Nanobody design against CsgE

An arginine, in a loop just ahead of a helix, is the landmark of this site on the curli assembly and transport component CsgE from Persicobacter. The binder is a 126-residue nanobody. All structures and binding changes here are computed predictions, not observations.

Target: MMFLWSVLFPPQETLTGFLVDQTITPPGREFFSQFEKQWVWPKYSEGLTVEVKEKRAMGNSSEIVITVNNEQAGVFMISPRPEVIEAYSTYAVGRVHGFIRNNQDLLKAFDLLGNGIY

Starting nanobody: QVQLVESGGGLVQAGGSLRLSCAVSGRTFDITAMGWFRQAPGKEREFVATIIVEIDLPLYADSVKGRFTISRDTAKNMVFLQMNSLKIEDTALYYCAVDRRRNFDLEYTPPEDLYWGQGTQVTVSS

Predicted complex (target, then binder):
């Protein structure tokens, strides 16, 4: 009954992007958690891949690199302080939204070709 | 070169207030944090407060939280420390500092990676 009902009444097709966690340290994982909680897929973001990467864990700091379809959308330095992680995650959401809004043509072109030839 | 000039130190009674100022001048390349440290006689230099420029986030040492307020003039590369409810334990030489190598969190930045001012003396009497 439930399986047959799902086949007869499929949900409306919605297409969002993909959010990928590539963080490695506890502060990095907390950053991603806070980023994900605040993330809302903007207009014209269907099929985009947003990756949150962590590079260089020097001392108590981490470098967070966020890409959209392999284009760098922002670089953020964080520390283990919860207030820094929360503030930078909020800031990063805004920066990545701005990046997507301002680079729509580039992101669509690369997504269509898959290798940047166009 | 970067120069830091502190002002506003002095003698004040316990419970009083002072405001410190720091002007940052010279060739600055992407200052990412500004802040204050202090050193009491016979003690190691300790962190007081910083502001992370990119996100305008103030951070404080526990000993001053609720009593001190850091702020900056976004146009002029100036940082301020408003000190209220001063205690005798706040007596120290207060140093302004800014990052040198894009170190955004001054508390966890090695001293050699910061630019330092000469310091301004704050003396709290009973």
């Amino acid at each position: 009954m439930m399986f047959l009902w799902s086949v007869l009444f499929p949900p409306q097709e919605t297409l969002t992007g993909f959010l990928v966690d590539q963080t490695i340290t506890p502060p990095g994982r907390e950053f991603f958690s806070q980023f994900e909680k605040q993330w809302v897929w903007p207009k014209y973001s269907e099929g985009l891949t947003v990756e949150v990467k962590e590079k260089r864990a020097m001392g108590n700091s981490s470098e967070i690199v966020i890409t959209v379809n392999n284009e760098q959308a922002g670089v953020f330095m964080i520390s283990p302080r919860p207030e820094v992680i929360e503030a930078y995650s909020t800031y990063a959401v805004g920066r990545v939204h701005g990046f997507i809004r301002n680079n729509q043509d580039l992101l669509k072109a690369f997504d269509l070709l898959g290798n940047g030839i166009y | 070169q970067v120069q830091l000039v502190e002002s506003g130190g002095g003698l004040v009674q316990a419970g009083g207030s002072l405001r410190l100022s720091c002007a940052v001048s010279g060739r600055t390349f992407d200052i990412t944090a500004m802040g204050w440290f202090r050193q009491a006689p016979g003690k190691e230099r300790e962190f007081v407060a910083t502001i992370i420029v990119e996100i305008d986030l103030p951070l404080y040492a526990d000993s001053v939280k609720g009593r001190f307020t850091i702020s900056r003039d976004t146009a002029k590369n100036m940082v301020f420390l408003q000190m209220n409810s001063l205690k005798i334990e706040d007596t120290a030489l207060y140093y302004c500092a800014v990052d040198r190598r894009r170190n955004f969190d001054l508390e966890y930045t090695p001293p050699e990676d910061l630019y330092w001012g000469q310091g301004t003396q704050v003396t709290v009497s009973s």

Numbering is sequential along each chain, not by an antibody scheme. The nanobody's CDR2 lies along the target helix spanning E83 to R95, while CDR3 meets the arginine, R81, and the neighbouring strand. Each step makes swaps in the incumbent, the best nanobody so far, and is compared with it.

1. Q: What does I55L/L57Q/L59P/F104V, spanning both loops, do? A: Predicted affinity is much lower, and no reliable pose emerges. The three original CDR2 residues cover the target helix, and F104 lies against target M77, I78, S79 and Y88. Disturbing so much nonpolar contact is probably costly, but no single swap can be blamed.

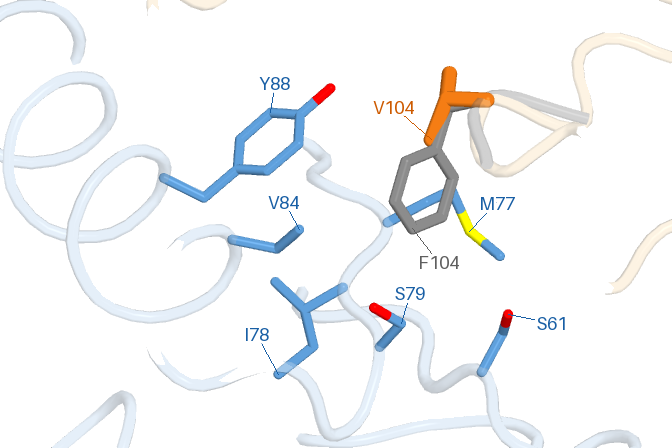
F104V laid onto the incumbent's pose near target M77, I78, S79 and Y88, with the old side chain gray, the new one orange and the target's residues blue. Dashes in these pictures mark polar contacts in a single prediction; the text counts only contacts that most of the models share.

2. Q: What about F104P alone, in CDR3? A: Predicted affinity is higher, and this becomes the incumbent. Proline keeps the contacts with target M77 and Y88 but gives up I78 and S79, while the binder's Y108 now reaches S79. Its ring restricts the backbone, which may hold the loop in a useful shape.

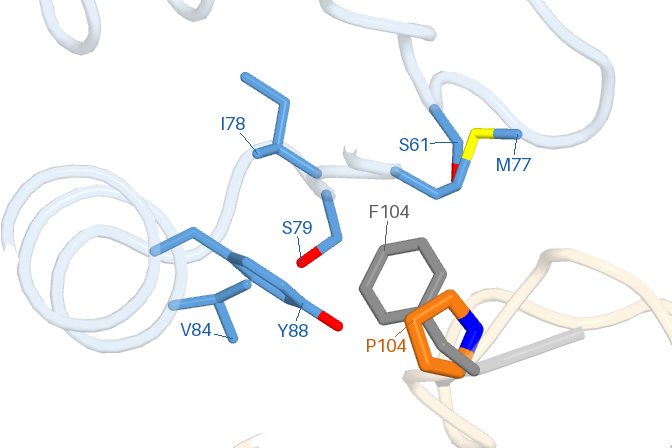
F104P with target M77, I78, S79 and Y88.

3. Q: How does I55Y/L59D/E107D/Y108N fare across the two loops? A: Predicted affinity falls far lower, and the pose is uncertain. Three swaps alter neighbours of target R81: L59 and Y108 rest against it, and E107 forms a salt bridge. Shorter polar replacements may cover it poorly, though the bulkier residue at 55 could also matter.

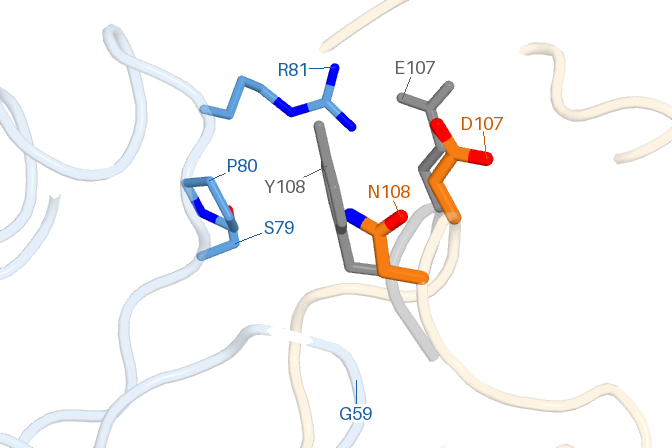
Y108N and E107D laid onto the incumbent's pose beside target S79, P80 and R81.

4. Q: What follows from lengthening a CDR3 acid with D105E? A: The result is lower predicted affinity. Glutamate keeps aspartate's hydrogen bond to target S79 but loses the salt bridge to R81, and the binder's Y108 leaves S79 and P80. The charge is unchanged, so the extra methylene probably misplaces it.

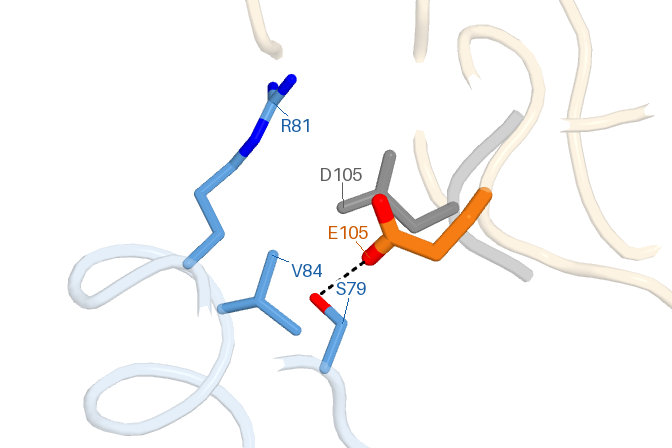
D105E with target S79, R81 and V84.

5. Q: What happens with E54L in CDR2? A: Predicted affinity is far lower. Leucine still lies against target Y88 and Y91, but cannot make glutamate's hydrogen bond to Y88 or salt bridge to R95. The binder's I55, L57 and L59 each lose a helix contact too, suggesting that the acid anchors the whole loop.

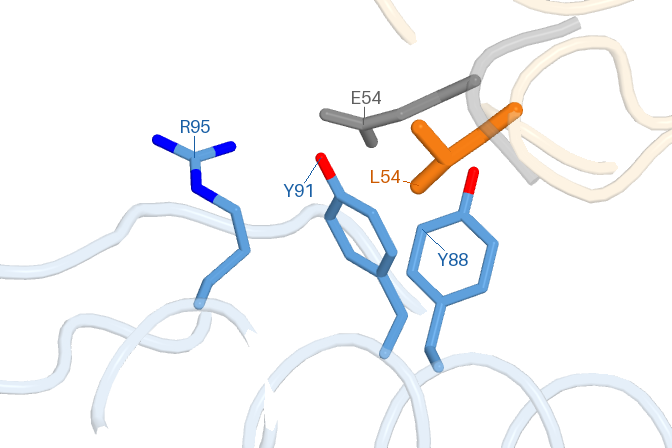
E54L with target Y88, Y91 and R95.

6. Q: And L57G, further along CDR2? A: This gives much lower predicted affinity, with no dependable pose. Leucine covers target V84 and A87, two small nonpolar helix residues. Glycine removes that cover and makes the backbone more flexible, and either effect could explain the loss.

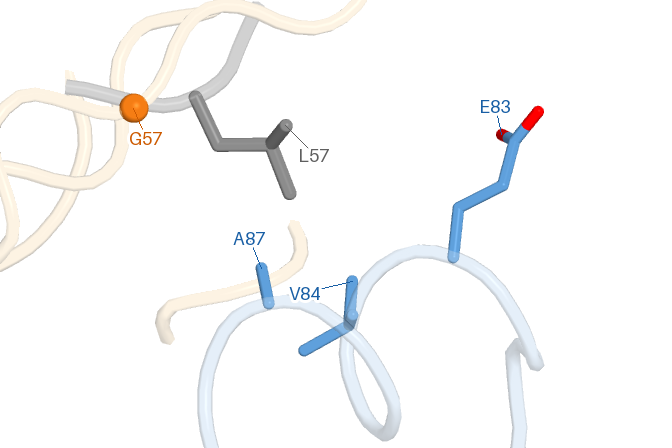
L57G with target E83, V84 and A87.

7. Q: What does the CDR2 pair I52V/L57V do? A: Predicted affinity ends up much lower. V52 keeps target Y88 but loses V84, and V57 loses V84 and only grazes A87. Each swap removes just one carbon, yet together the shorter side chains seem unable to reach across this hydrophobic patch.

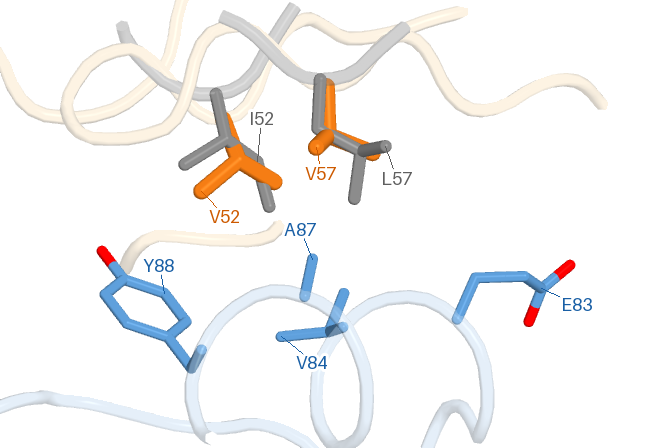
I52V and L57V with target V84, A87 and Y88.

8. Q: What comes of reversing a CDR3 charge with D105K? A: Far lower affinity is predicted. Lysine hydrogen-bonds to target S61 in place of aspartate's bonds to S79 and R81, plausibly because the arginine repels it. The binder's N103 gains contact with M77, but I52 loses its helix contacts and E54 its salt bridge to R95.

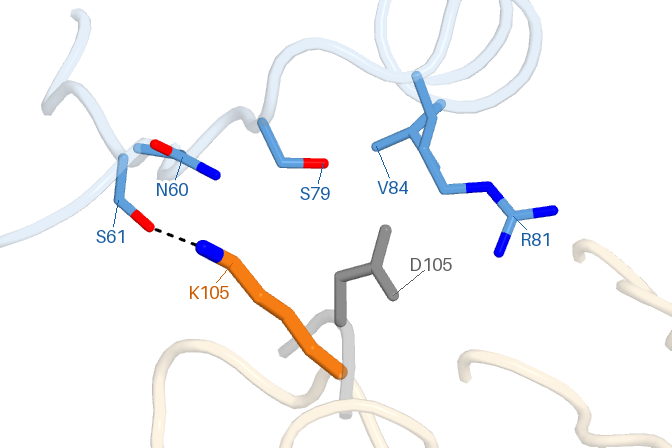
D105K with target S61, S79 and R81.

9. Q: How does R102E/D113F, both in CDR3, compare? A: Its predicted affinity is much lower, and its placement is unclear. In the incumbent, R102 forms a salt bridge with target E63, while D113 only brushes M58. Setting one acid opposite another is the likelier problem, although the swaps are not tested separately.

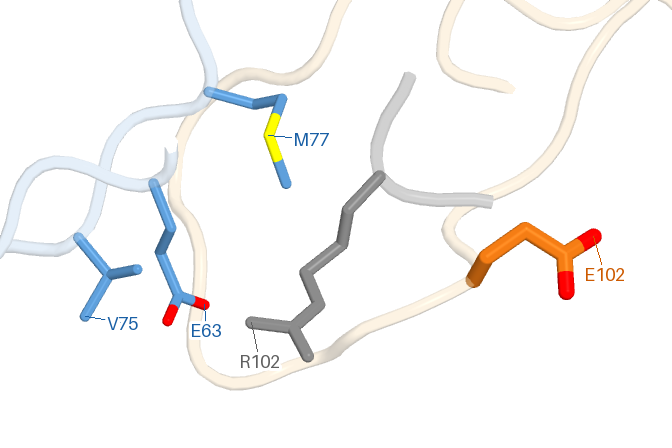
R102E laid onto the incumbent's pose near target E63, V75 and M77.

10. Q: What is the effect of I52L/I55L/L59Y/D105N, mostly in CDR2? A: Predicted affinity drops far lower, without a trustworthy pose. The CDR2 swaps reshape three side chains that fit against the target helix, and asparagine lacks the charge that pairs D105 with target R81. Either kind of change could be responsible.

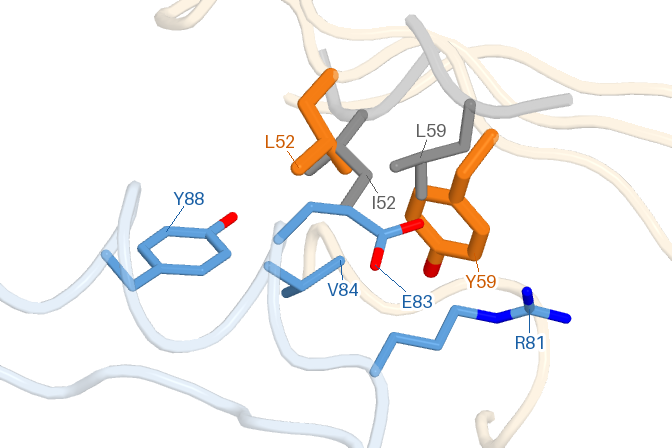
L59Y and I52L with target R81, E83, V84 and Y88.

11. Q: What about I52L/I55T/D105N/Y108N, two swaps in each loop? A: Affinity is predicted to be much lower, and the pose is unresolved. Threonine brings a hydroxyl to where I55 meets target A87, Y88 and Y91. The asparagines remove an acid and an aromatic ring beside R81, so both halves of the interface may suffer.

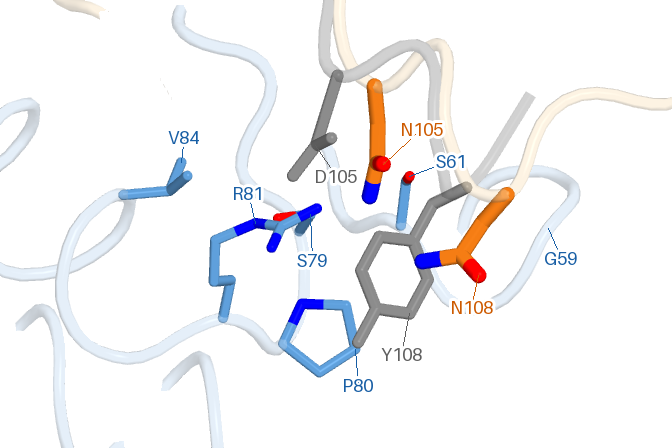
D105N and Y108N laid onto the incumbent's pose near target S79, P80 and R81.

12. Q: What does an aromatic ring in CDR2, I55F, do? A: Predicted affinity is lower. Phenylalanine touches the same target residues as isoleucine, A87, Y88 and Y91, and the binder's Y108 gains a backbone hydrogen bond to S61. However, I52 leaves the helix and E54 loses its hydrogen bond to Y88, suggesting that the ring displaces its neighbours.

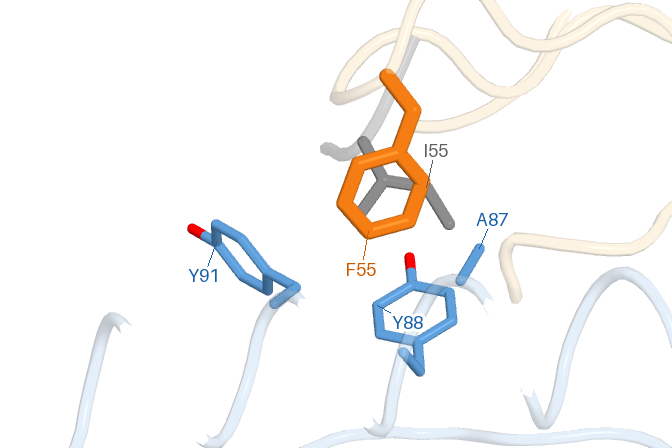
I55F with target A87, Y88 and Y91.

13. Q: How does R102K/N103Y/Y108I/D113Q, all in CDR3, turn out? A: It has far lower predicted affinity. Y103 hydrogen-bonds to target E63 and lies against M77, but K102 loses arginine's salt bridge to E63, and I108 loses tyrosine's hold on S79, P80 and R81. Q113 makes no lasting contact, and CDR2 loosens from Y88. The losses apparently outweigh the new bond.

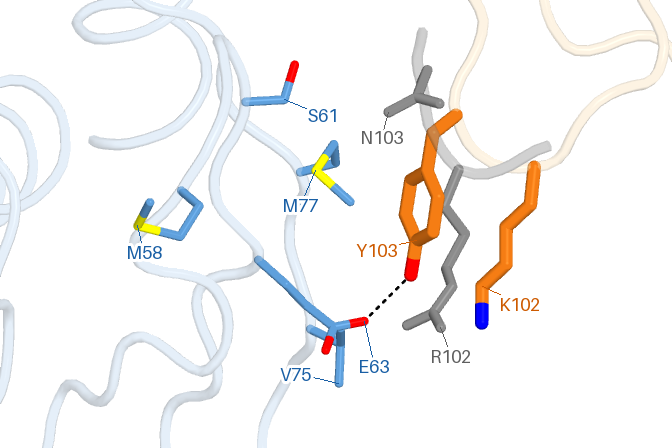
N103Y and R102K with target S61, E63 and M77.

14. Q: What happens with N103L/E107A in CDR3? A: Predicted affinity is higher, and both swaps join the incumbent. Like asparagine, L103 only skims target M58, S61 and M77, while A107 gives up a salt bridge to R81. The contacts do not explain the gain, but this design can evidently spare that second acid beside the arginine.

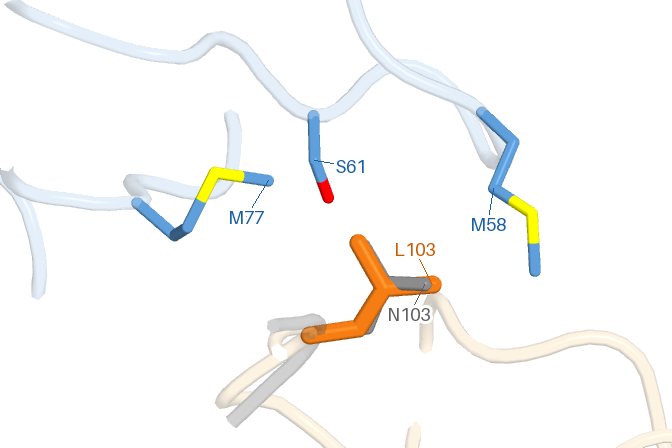
N103L with target M58, S61 and M77.

15. Q: What follows from L59M/P104L/Y108D/P110M, across both loops? A: Predicted affinity comes out much lower. M59 keeps target R81 and V84 but loses E83, L104 leaves M77, and D108 barely reaches N60 and R81. Position 110 stays clear of the target. The binder's E54 gains a hydrogen bond to Y91, but D105 loses its bond to S79, consistent with CDR3 slipping.

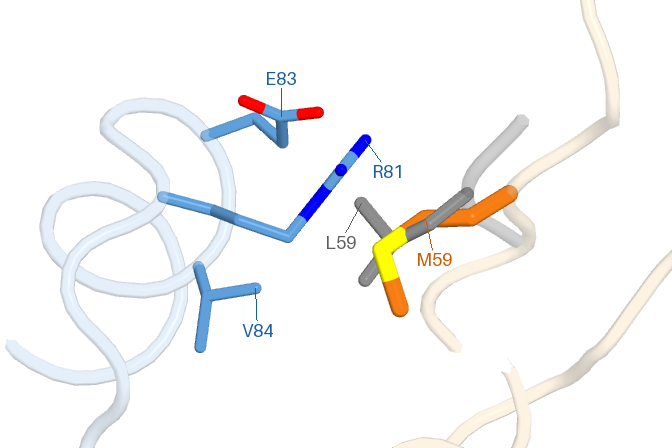
L59M with target R81, E83 and V84.

16. Q: What does I55V/D99S/R101D/T109V, mostly in CDR3, do? A: Higher affinity is predicted, and all four swaps are carried forward. V55 keeps target A87, Y88 and Y91. D101 drops arginine's contact with M58, and positions 99 and 109 have no steady partner before or after. Elsewhere, the binder's E54 gains a hydrogen bond to Y91, L57 reaches E83 and R102 meets M77. The loops may settle better, though no swap can be credited alone.

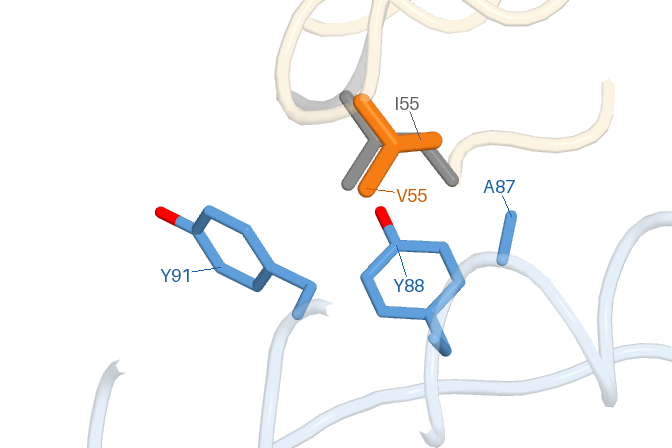
I55V with target A87, Y88 and Y91.

17. Q: And L59H/L103I, one swap in each loop? A: Predicted affinity is far lower. Histidine hydrogen-bonds to target R81 but loses leucine's contacts with E83 and V84. L103 by now lies against S61, M77 and I78, and isoleucine loses I78. The binder's Y108 also leaves R81, so one new bond seems a poor trade for the lost packing.

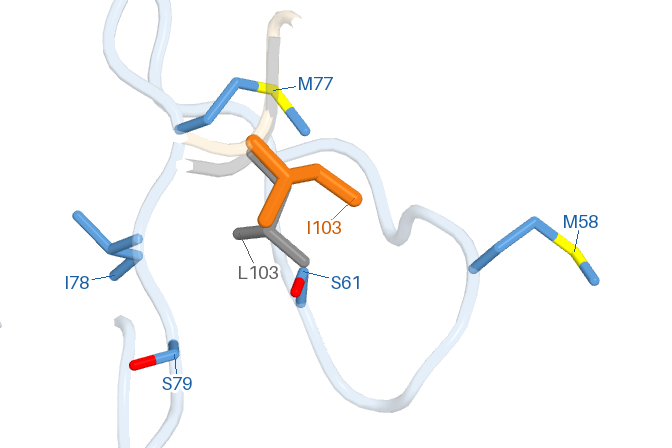
L103I with target S61, M77 and I78.

The best design is the one from step 16, carrying I55V/D99S/R101D/N103L/F104P/E107A/T109V. Its predicted affinity is far higher than the starting nanobody's, and its interface is modelled with confidence.

Final nanobody: QVQLVESGGGLVQAGGSLRLSCAVSGRTFDITAMGWFRQAPGKEREFVATIIVEVDLPLYADSVKGRFTISRDTAKNMVFLQMNSLKIEDTALYYCAVSRDRLPDLAYVPPEDLYWGQGTQVTVSS

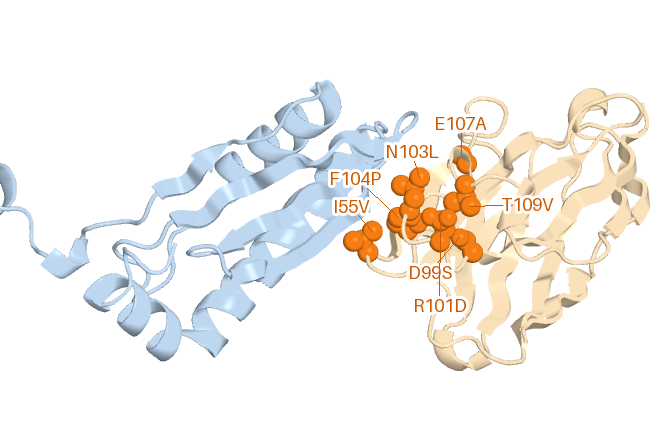
The whole final complex, with the target pale blue, the binder pale orange and the side chains that differ from the start as orange spheres.

Along the target helix, the predictions favor closely fitted aliphatic side chains: the binder's I52, L57 and L59 around target V84, and a compact valine or isoleucine at 55 against A87, Y88 and Y91. Beside them they favor E54, which bonds to both target tyrosines and R95.

In CDR3, they favor a short acid at 105 for target S79 and R81, proline at 104 against M77 and Y88, and leucine at 103 against S61, M77 and I78. R102 pairs with target E63, and Y108 covers the loop around P80. The case for 52, 59, 102, 103 and 108 rests on grouped swaps and is less certain.

The predictions argue against shrinking the side chains around target V84, placing a bulky ring at 55, removing the acid at 54, and lengthening the acid at 105 or reversing its charge.